Interviewer: The target is nicotinate-nucleotide adenylyltransferase from Zooshikellaceae: MTQDSIGVFGSAFNPPTCGHLDAIKQAAPHFTTILLLPAAAHAFNKQMLDFHSRLALLKCFVKDLPKLSCKIEICGIEQDMLSNHPQKPVYTYDVLKLLSEQYAPSAKVQFILGPDNAKPEIWQKFYKADEIKQQWGTFVVQEQEAVRSTLAREKLQSFYKAEDEKRTHIHQQLSKILTPGVLHYIQQHQLYQA

The starting nanobody, numbered sequentially, is: QVQLQESGGGLVQPGGSLRLSCAASGSTLRFYGMGWYRQTPGNQRELVATIFGLDDTKYADSLKGRFTISRENAENTVYLQMNSLKPEDTAIYYCKYKSLIVTGGPTDYWGQGTQVTVSS

Computed backbone of the complex, before any changes:
């Protein structure tokens, strides 16, 4: 019996970038649905936008996606888990267990993992990492574009500080890093200014 | 486009019991949790009970022991068993559905409410 397959792609999406787009394109042929899971708010990262803002950016990002062979959906489970248990860390194992129960038996859940998190010394720090791999498995994407959220945030701060003649050039650089709807939303709401 | 159908409300004497049910319907339903809130005139909605995640439950402190929330596995239906009802339990009871999938819709959905009246 052929079963639907659900890829679970967790990230801060702070903001979502063309690097995330590349990862989704790599994963898309292997799943019937990819769930984008924006991370719950980190208590120690003052530069991370609040969950509502990152969700809005992610919705813009999804609208910008090209036609793909799989369905793309956004899942807010991590913030829900944090809100219900504010003192408990949100573990990927618990997320996957809950999602698996929601999608079983009609679909299988697999964890999509970036190459940095796939390194053994990083992966083994995941709570119940061996159980995750054994029970659901991992799908590792490669970094084909070195476009990360940190780069986007740095360019946005340069944009806000720049004189008029330099702003056009920095904006063109941002257009290669961010999808159009994401960039527009960031500028409209003056996000990442500090 | 999630719809919630509440049922089971009505008039009951003090000390009596009622069982509320809430069925969620829609195309593809994936939820984090469902629950019950209640509201009296002039007041904000207050938590009664939720069932969420891996069958975790949460109750308003004053109602624990008298009310029990449960859900049917494989069904998108939750129940609120209300025992030892008191006149102060008179309220409109609202079902709440918290969606896992938020791509094109809200995170929370509310029913239209069902009246529970406890009077002699």
């Amino acid at each position: 019996m052929t079963q639907d397959s659900i890829g679970v792609f967790g990230s801060a999406f702070n903001p979502p970038t063309c690097g995330h787009l590349d990862a989704i394109k790599q994963a898309a042929p292997h799943f019937t649905t990819i769930l984008l899971l924006p991370a719950a708010a980190h208590a120690f990262n003052k530069q991370m936008l609040d969950f509502h803002s990152r969700l809005a950016l992610l919705k813009c990002f999804v609208k910008d996606l090209p036609k793909l062979s799989c369905k793309i959906e956004i899942c807010g489970i991590e913030q829900d888990m944090l809100s219900n248990h504010p003192q408990k860390p949100v573990y990927t194992y618990d997320v996957l267990k809950l999602l698996s129960e929601q999608y079983a038996p009609s679909a299988k859940v697999q964890f999509i993992l970036g190459p940095d998190n796939a390194k053994p010394e990083i992966w083994q720090k995941f709570y119940k990492a061996d159980e995750i791999k054994q029970q659901w498995g991992t799908f590792v994407v490669q970094e084909q574009e070195a476009v990360r959220s940190t780069l986007a945030r740095e360019k946005l701060q340069s944009f806000y500080k720049a004189e008029d003649e330099k702003r056009t050039h920095i904006h063109q650089q941002l257009s290669k890093i961010l999808t159009p709807g994401v960039l527009h939303y960031i500028q409209q709401h003056q996000l990442y200014q500090a | 486009q999630v719809q919630l159908q509440e049922s089971g409300g009505g008039l009951v004497q003090p000390g009596g019991s009622l069982r509320l049910s809430c069925a969620a319907s829609g195309s593809t339903l994936r939820f984090y949790g469902m629950g019950w809130y209640r509201q009296t005139p002039g007041n904000q909605r207050e938590l009664v009970a939720t069932i969420f995640g891996l069958d975790d439950t949460k109750y308003a402190d004053s109602l624990k022991g008298r009310f029990t929330i449960s859900r049917e596995n494989a069904e998108n239906t939750v129940y609120l068993q209300m025992n030892s009802l008191k006149p102060e339990d008179t309220a409109i009871y609202y079902c709440k559905y918290k969606s896992l999938i938020v791509t094109g819709g809200p995170t929370d959905y509310w029913g239209q409410g069902t009246q529970v009246t406890v009077s002699s």

Designer: All structures and binding outcomes here are computed predictions rather than measurements.

Interviewer: What does Tyr32Lys do in the binder's CDR1 loop?

Designer: Predicted binding is weaker. Tyrosine rests against the target's Ile77, Asp80 and Met81 and hydrogen-bonds to Asn84, whereas lysine only grazes Gln102. The starting design remains the running best.

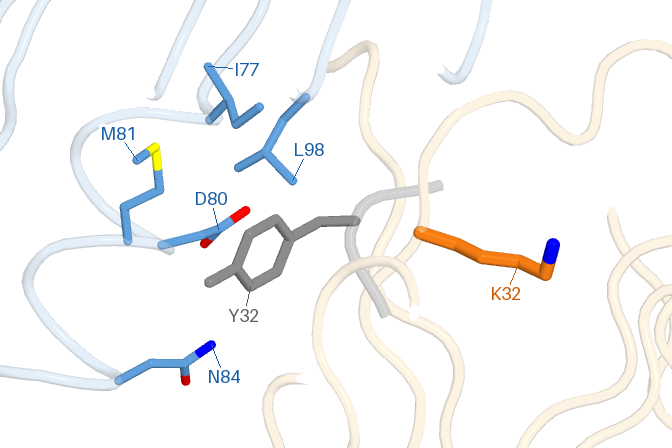
Tyr32Lys, with the old side chain gray, the new one orange, and target residues including Ile77, Asp80 and Met81 blue. In every panel, a dashed line is a polar contact in that particular model; some don't hold up in repeat predictions, and the text doesn't count them.

Interviewer: And Tyr32Gly?

Designer: It scores about the same, so tyrosine stays. Glycine gives up the same contacts, and in both variants binder Phe52 takes over against target Asp80 and Met81. Lysine's penalty may therefore come from its own charge or length.

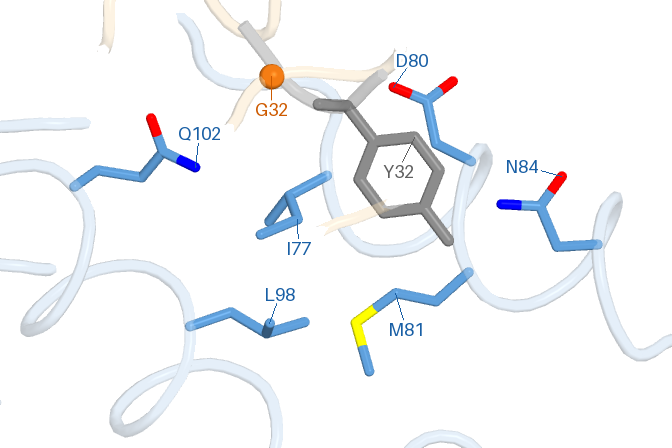
Tyr32Gly beside target Ile77, Asp80, Met81 and Gln102.

Interviewer: What about Thr103Leu in CDR3?

Designer: The modelled interaction gets much weaker. Threonine touches target Glu73 and hydrogen-bonds to the backbone of Ile74. Leucine reaches target Val62 and still meets Ile74, but lacks a polar group for that bond, a likely cause of the drop.

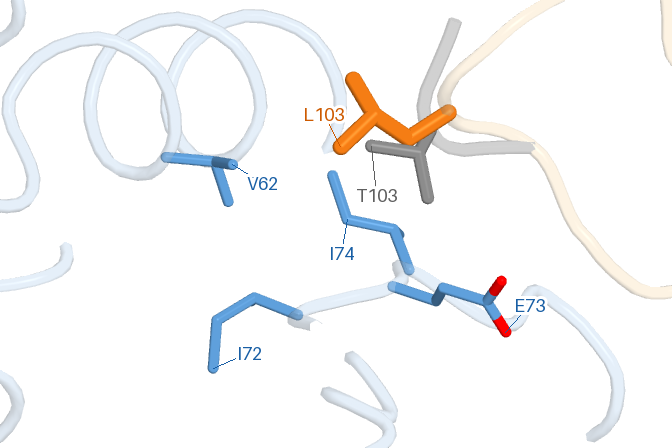
Thr103Leu beside target Val62, Glu73 and Ile74.

Interviewer: How does Phe52Leu fare in CDR2?

Designer: It scores above the starting design and becomes the running best. Phenylalanine lies against target Asn84, while leucine settles on Asp80 and Met81. Binder Thr50 and the backbone of Asp56 gain hydrogen bonds to target Asn84, perhaps because removing the ring makes room.

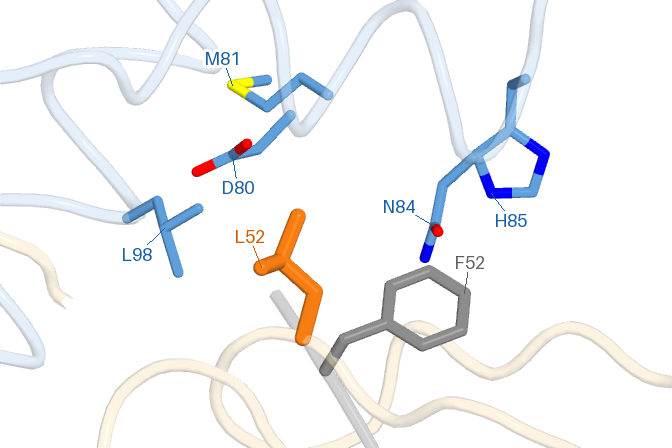
Phe52Leu beside target Asp80, Met81 and Asn84.

Interviewer: What happens with Val102Trp in CDR3?

Designer: That variant is inferior by the score. The backbone hydrogen bond with target Ile74 survives, but the side chain trades Leu55 for Lys59. Compact valine may fit this hydrophobic spot better.

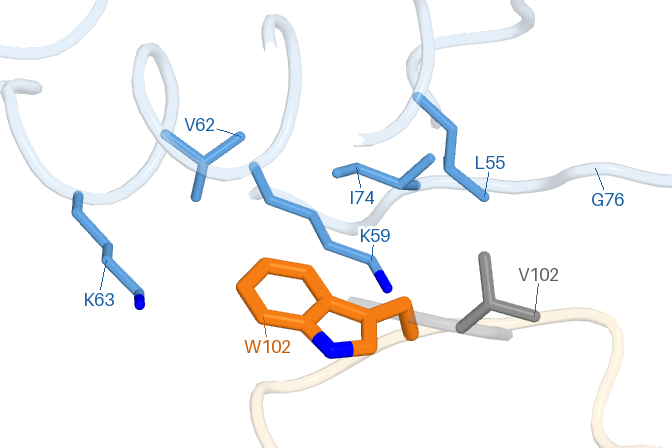
Val102Trp beside target Leu55, Lys59 and Ile74.

Interviewer: And Leu52Tyr?

Designer: Predicted binding is weaker, so leucine stays. Tyrosine keeps target Asp80 but leaves Met81 for Asn84, which loses its bond to the backbone of binder Asp56. As with phenylalanine, a ring seems to crowd Asn84.

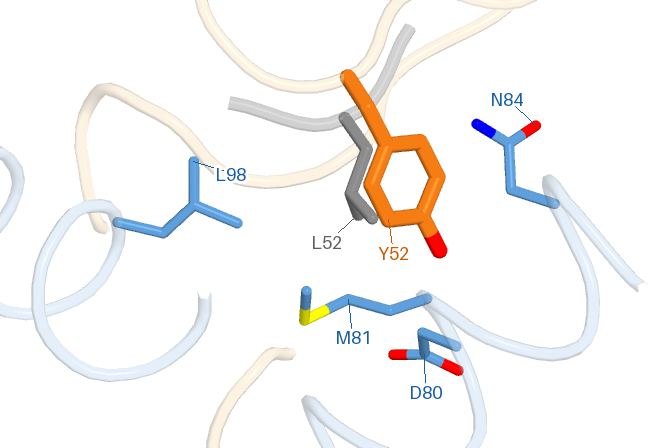
Leu52Tyr beside target Asp80, Met81 and Asn84.

Interviewer: What does Gly53Arg do next door?

Designer: It scores far below the running best. Glycine only skims target Leu98, Glu101 and Gln102. Arginine hydrogen-bonds to Gln102, but binder Leu52 loses its packing and Thr50 its bond to target Asn84. The added bulk probably displaces these neighbours.

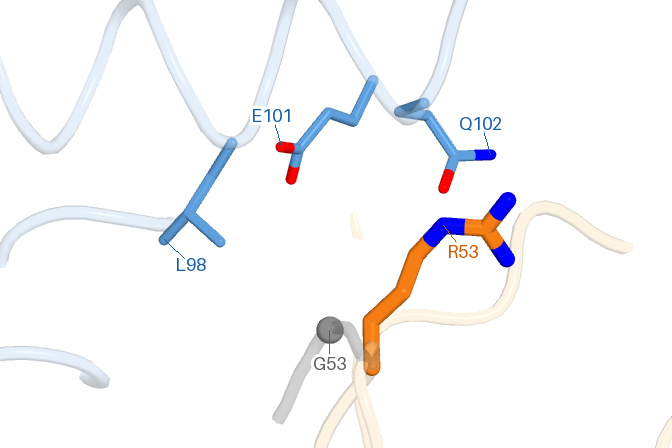
Gly53Arg beside target Leu98, Glu101 and Gln102.

Interviewer: How about Thr103Asn?

Designer: Predicted binding is essentially unchanged, and threonine stays. Unlike leucine, asparagine preserves both a contact with target Glu73 and the hydrogen bond to the Ile74 backbone, suggesting that a small polar side chain suits this position.

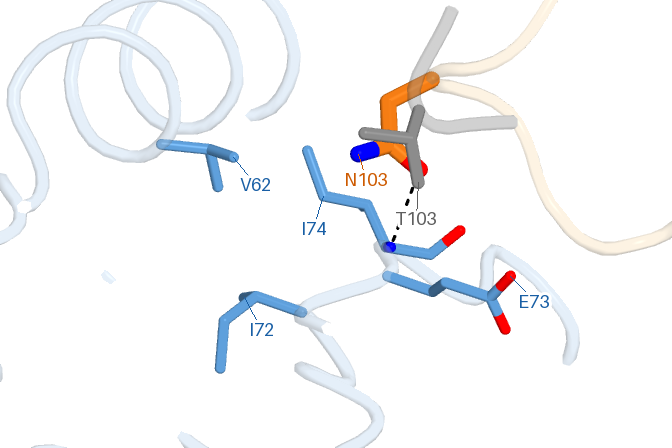
Thr103Asn beside target Glu73 and Ile74.

Interviewer: What comes of Tyr32Trp?

Designer: It scores about level with the running best and is not kept. Tryptophan still covers target Ile77 and Asp80 and adds Met81 and Gln102, but gives up Leu98 and a hydrogen bond to Asp80. Binder Leu52 also loses target Met81, so gains and losses may cancel.

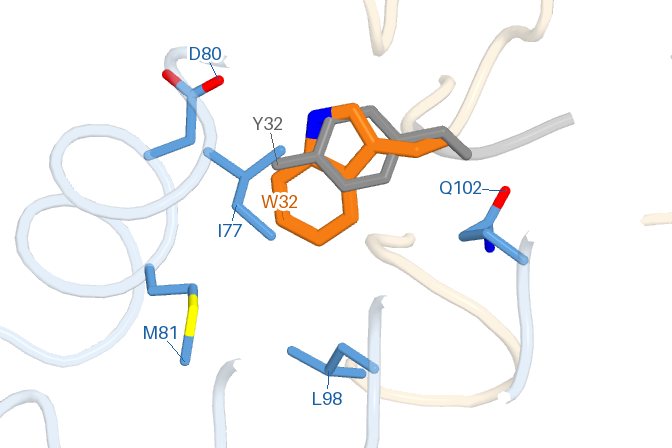
Tyr32Trp beside target Ile77, Asp80, Met81 and Gln102.

Interviewer: And Arg30Gly, also in CDR1?

Designer: The modelled interaction gets far weaker. Arginine leans on target Tyr103, while glycine bonds to it through the backbone. The binder shifts position, and its Thr50 and Leu52 lose their contacts. Glycine's flexibility may unsettle the loop.

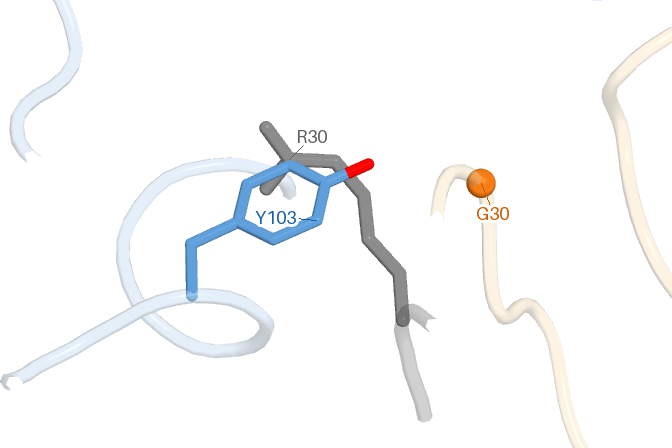
Arg30Gly beside target Tyr103, with the old binder laid onto the new pose.

Interviewer: What does Lys58Asn do in CDR2?

Designer: The score holds about steady, and lysine stays. Both residues touch target Asn84, and the hydrogen bond simply moves from the backbone of Ser83 to that of Asn84.

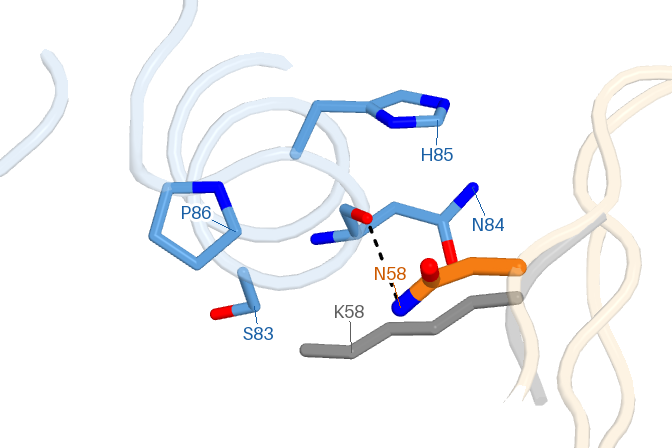
Lys58Asn beside target Ser83 and Asn84.

Interviewer: How does Gly53Pro fare?

Designer: It is inferior by the score. Proline gains packing against target Leu98, yet binder Thr50 and Leu52 lose the same contacts as with arginine. This turn may depend on glycine's small size or backbone freedom.

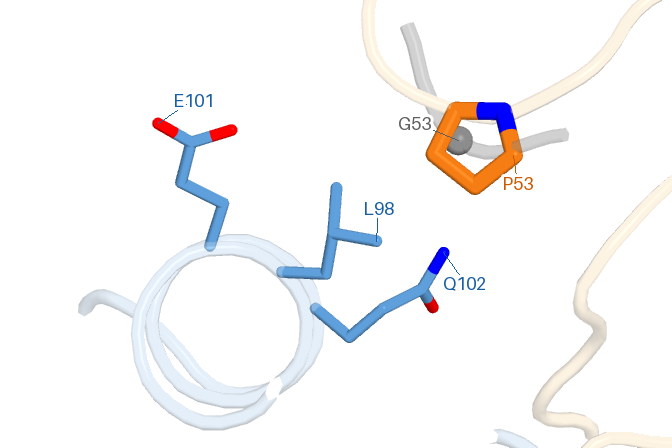
Gly53Pro beside target Leu98, Glu101 and Gln102.

Interviewer: What about Leu100Arg in CDR3?

Designer: Predicted binding is weaker. Leucine sits against target Cys75, Ile77, Gln102 and Tyr103. Arginine keeps Ile77, pairs its backbone with Gly76 and forms a salt bridge to Asp80, but binder Lys98 loses its own bridge there. The replacement apparently sacrifices packing just to exchange charge partners.

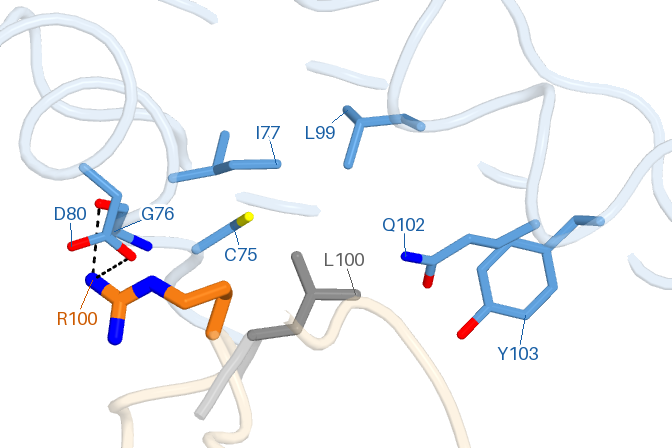
Leu100Arg beside target Cys75, Gly76, Ile77 and Asp80.

Interviewer: What does Arg30His do in CDR1?

Designer: It scores about the same, so arginine stays. Like arginine, histidine rests on target Tyr103. Given the glycine result, having a side chain there seems to matter more than its charge in this design.

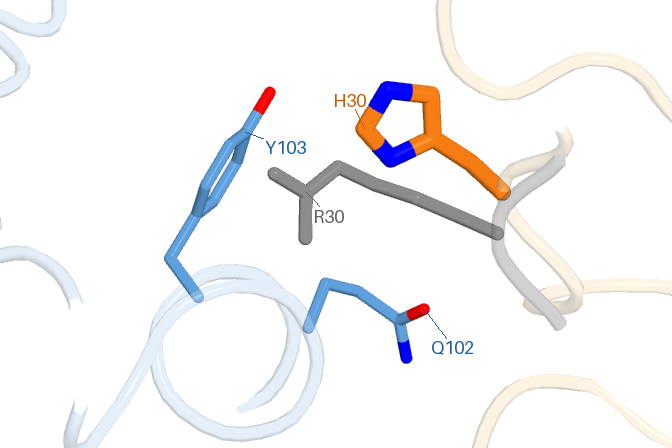
Arg30His beside target Gln102 and Tyr103.

Interviewer: And Gly33Arg in the same loop?

Designer: The modelled interaction gets stronger, so this replacement joins Phe52Leu in the running best. Glycine has no lasting contact, whereas arginine lies along target Asp80 and Asn84 and forms a salt bridge to Asp80. Binder Arg30 also pairs with target Glu73, and binder Phe31 meets target Cys75 and Ile77. Together these gains seem to outweigh the contacts lost by binder Thr50 and Leu52.

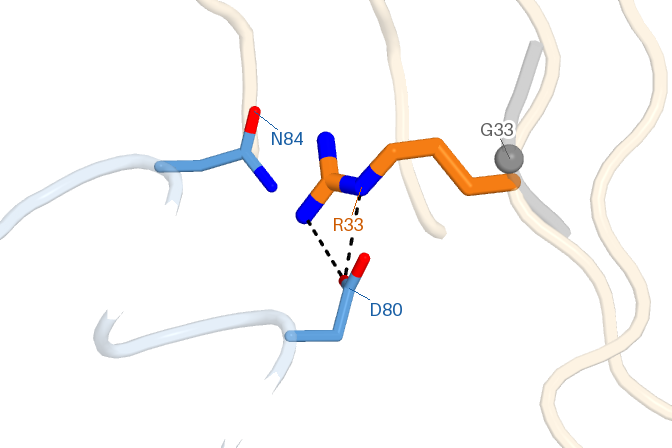
Gly33Arg beside target Asp80 and Asn84.

Interviewer: What does Tyr32Asn do on that background?

Designer: Predicted binding is stronger, and the replacement is kept. With binder Arg33 present, tyrosine's only contact is a backbone hydrogen bond to target Gln102, which asparagine retains. Binder Leu52 and Asn73 gain contacts with Gln102, and binder Val102 reaches target Lys59, although binder Thr103 leaves target Glu73. Removing an idle ring may let the loops settle closer.

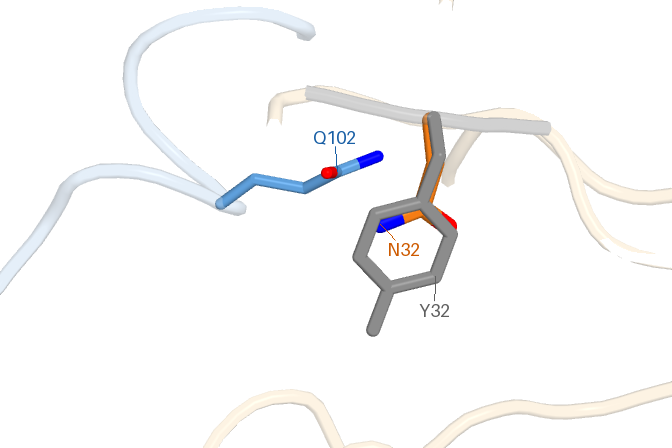
Tyr32Asn beside target Gln102.

Interviewer: Which design is best overall?

Designer: The one combining Phe52Leu, Gly33Arg and Tyr32Asn, which scores far above the start and has a confidently predicted interface: QVQLQESGGGLVQPGGSLRLSCAASGSTLRFNRMGWYRQTPGNQRELVATILGLDDTKYADSLKGRFTISRENAENTVYLQMNSLKPEDTAIYYCKYKSLIVTGGPTDYWGQGTQVTVSS

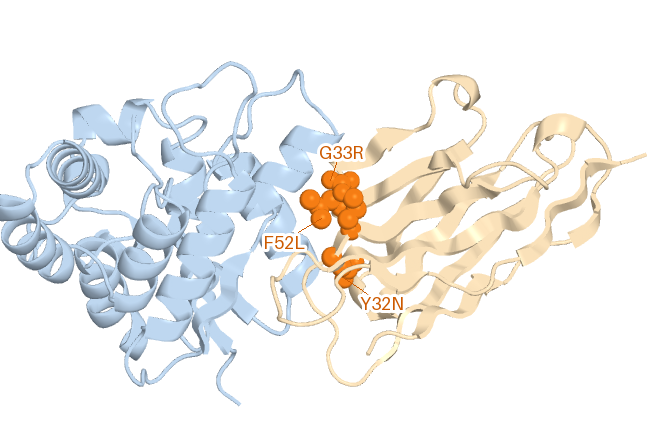
The final complex, with the target pale blue, the binder pale orange and the replaced side chains as orange spheres.

Interviewer: What does this target want from a binder?

Designer: The predictions favor positive side chains at binder positions 33 and 98 around target Asp80, with binder Phe31 covering the target's hydrophobic patch at Cys75, Ile77 and Leu98. In CDR3, they favor aliphatic Leu100 and Val102, whose backbones pair with target Gly76 and Ile74. They also prefer leucine at binder position 52, glycine at 53, a small polar residue at 103 and, once Arg33 is present, asparagine at 32. They disfavor glycine at 30, lysine at 32, aromatic rings at 52, arginine or proline at 53, arginine at 100, tryptophan at 102 and leucine at 103.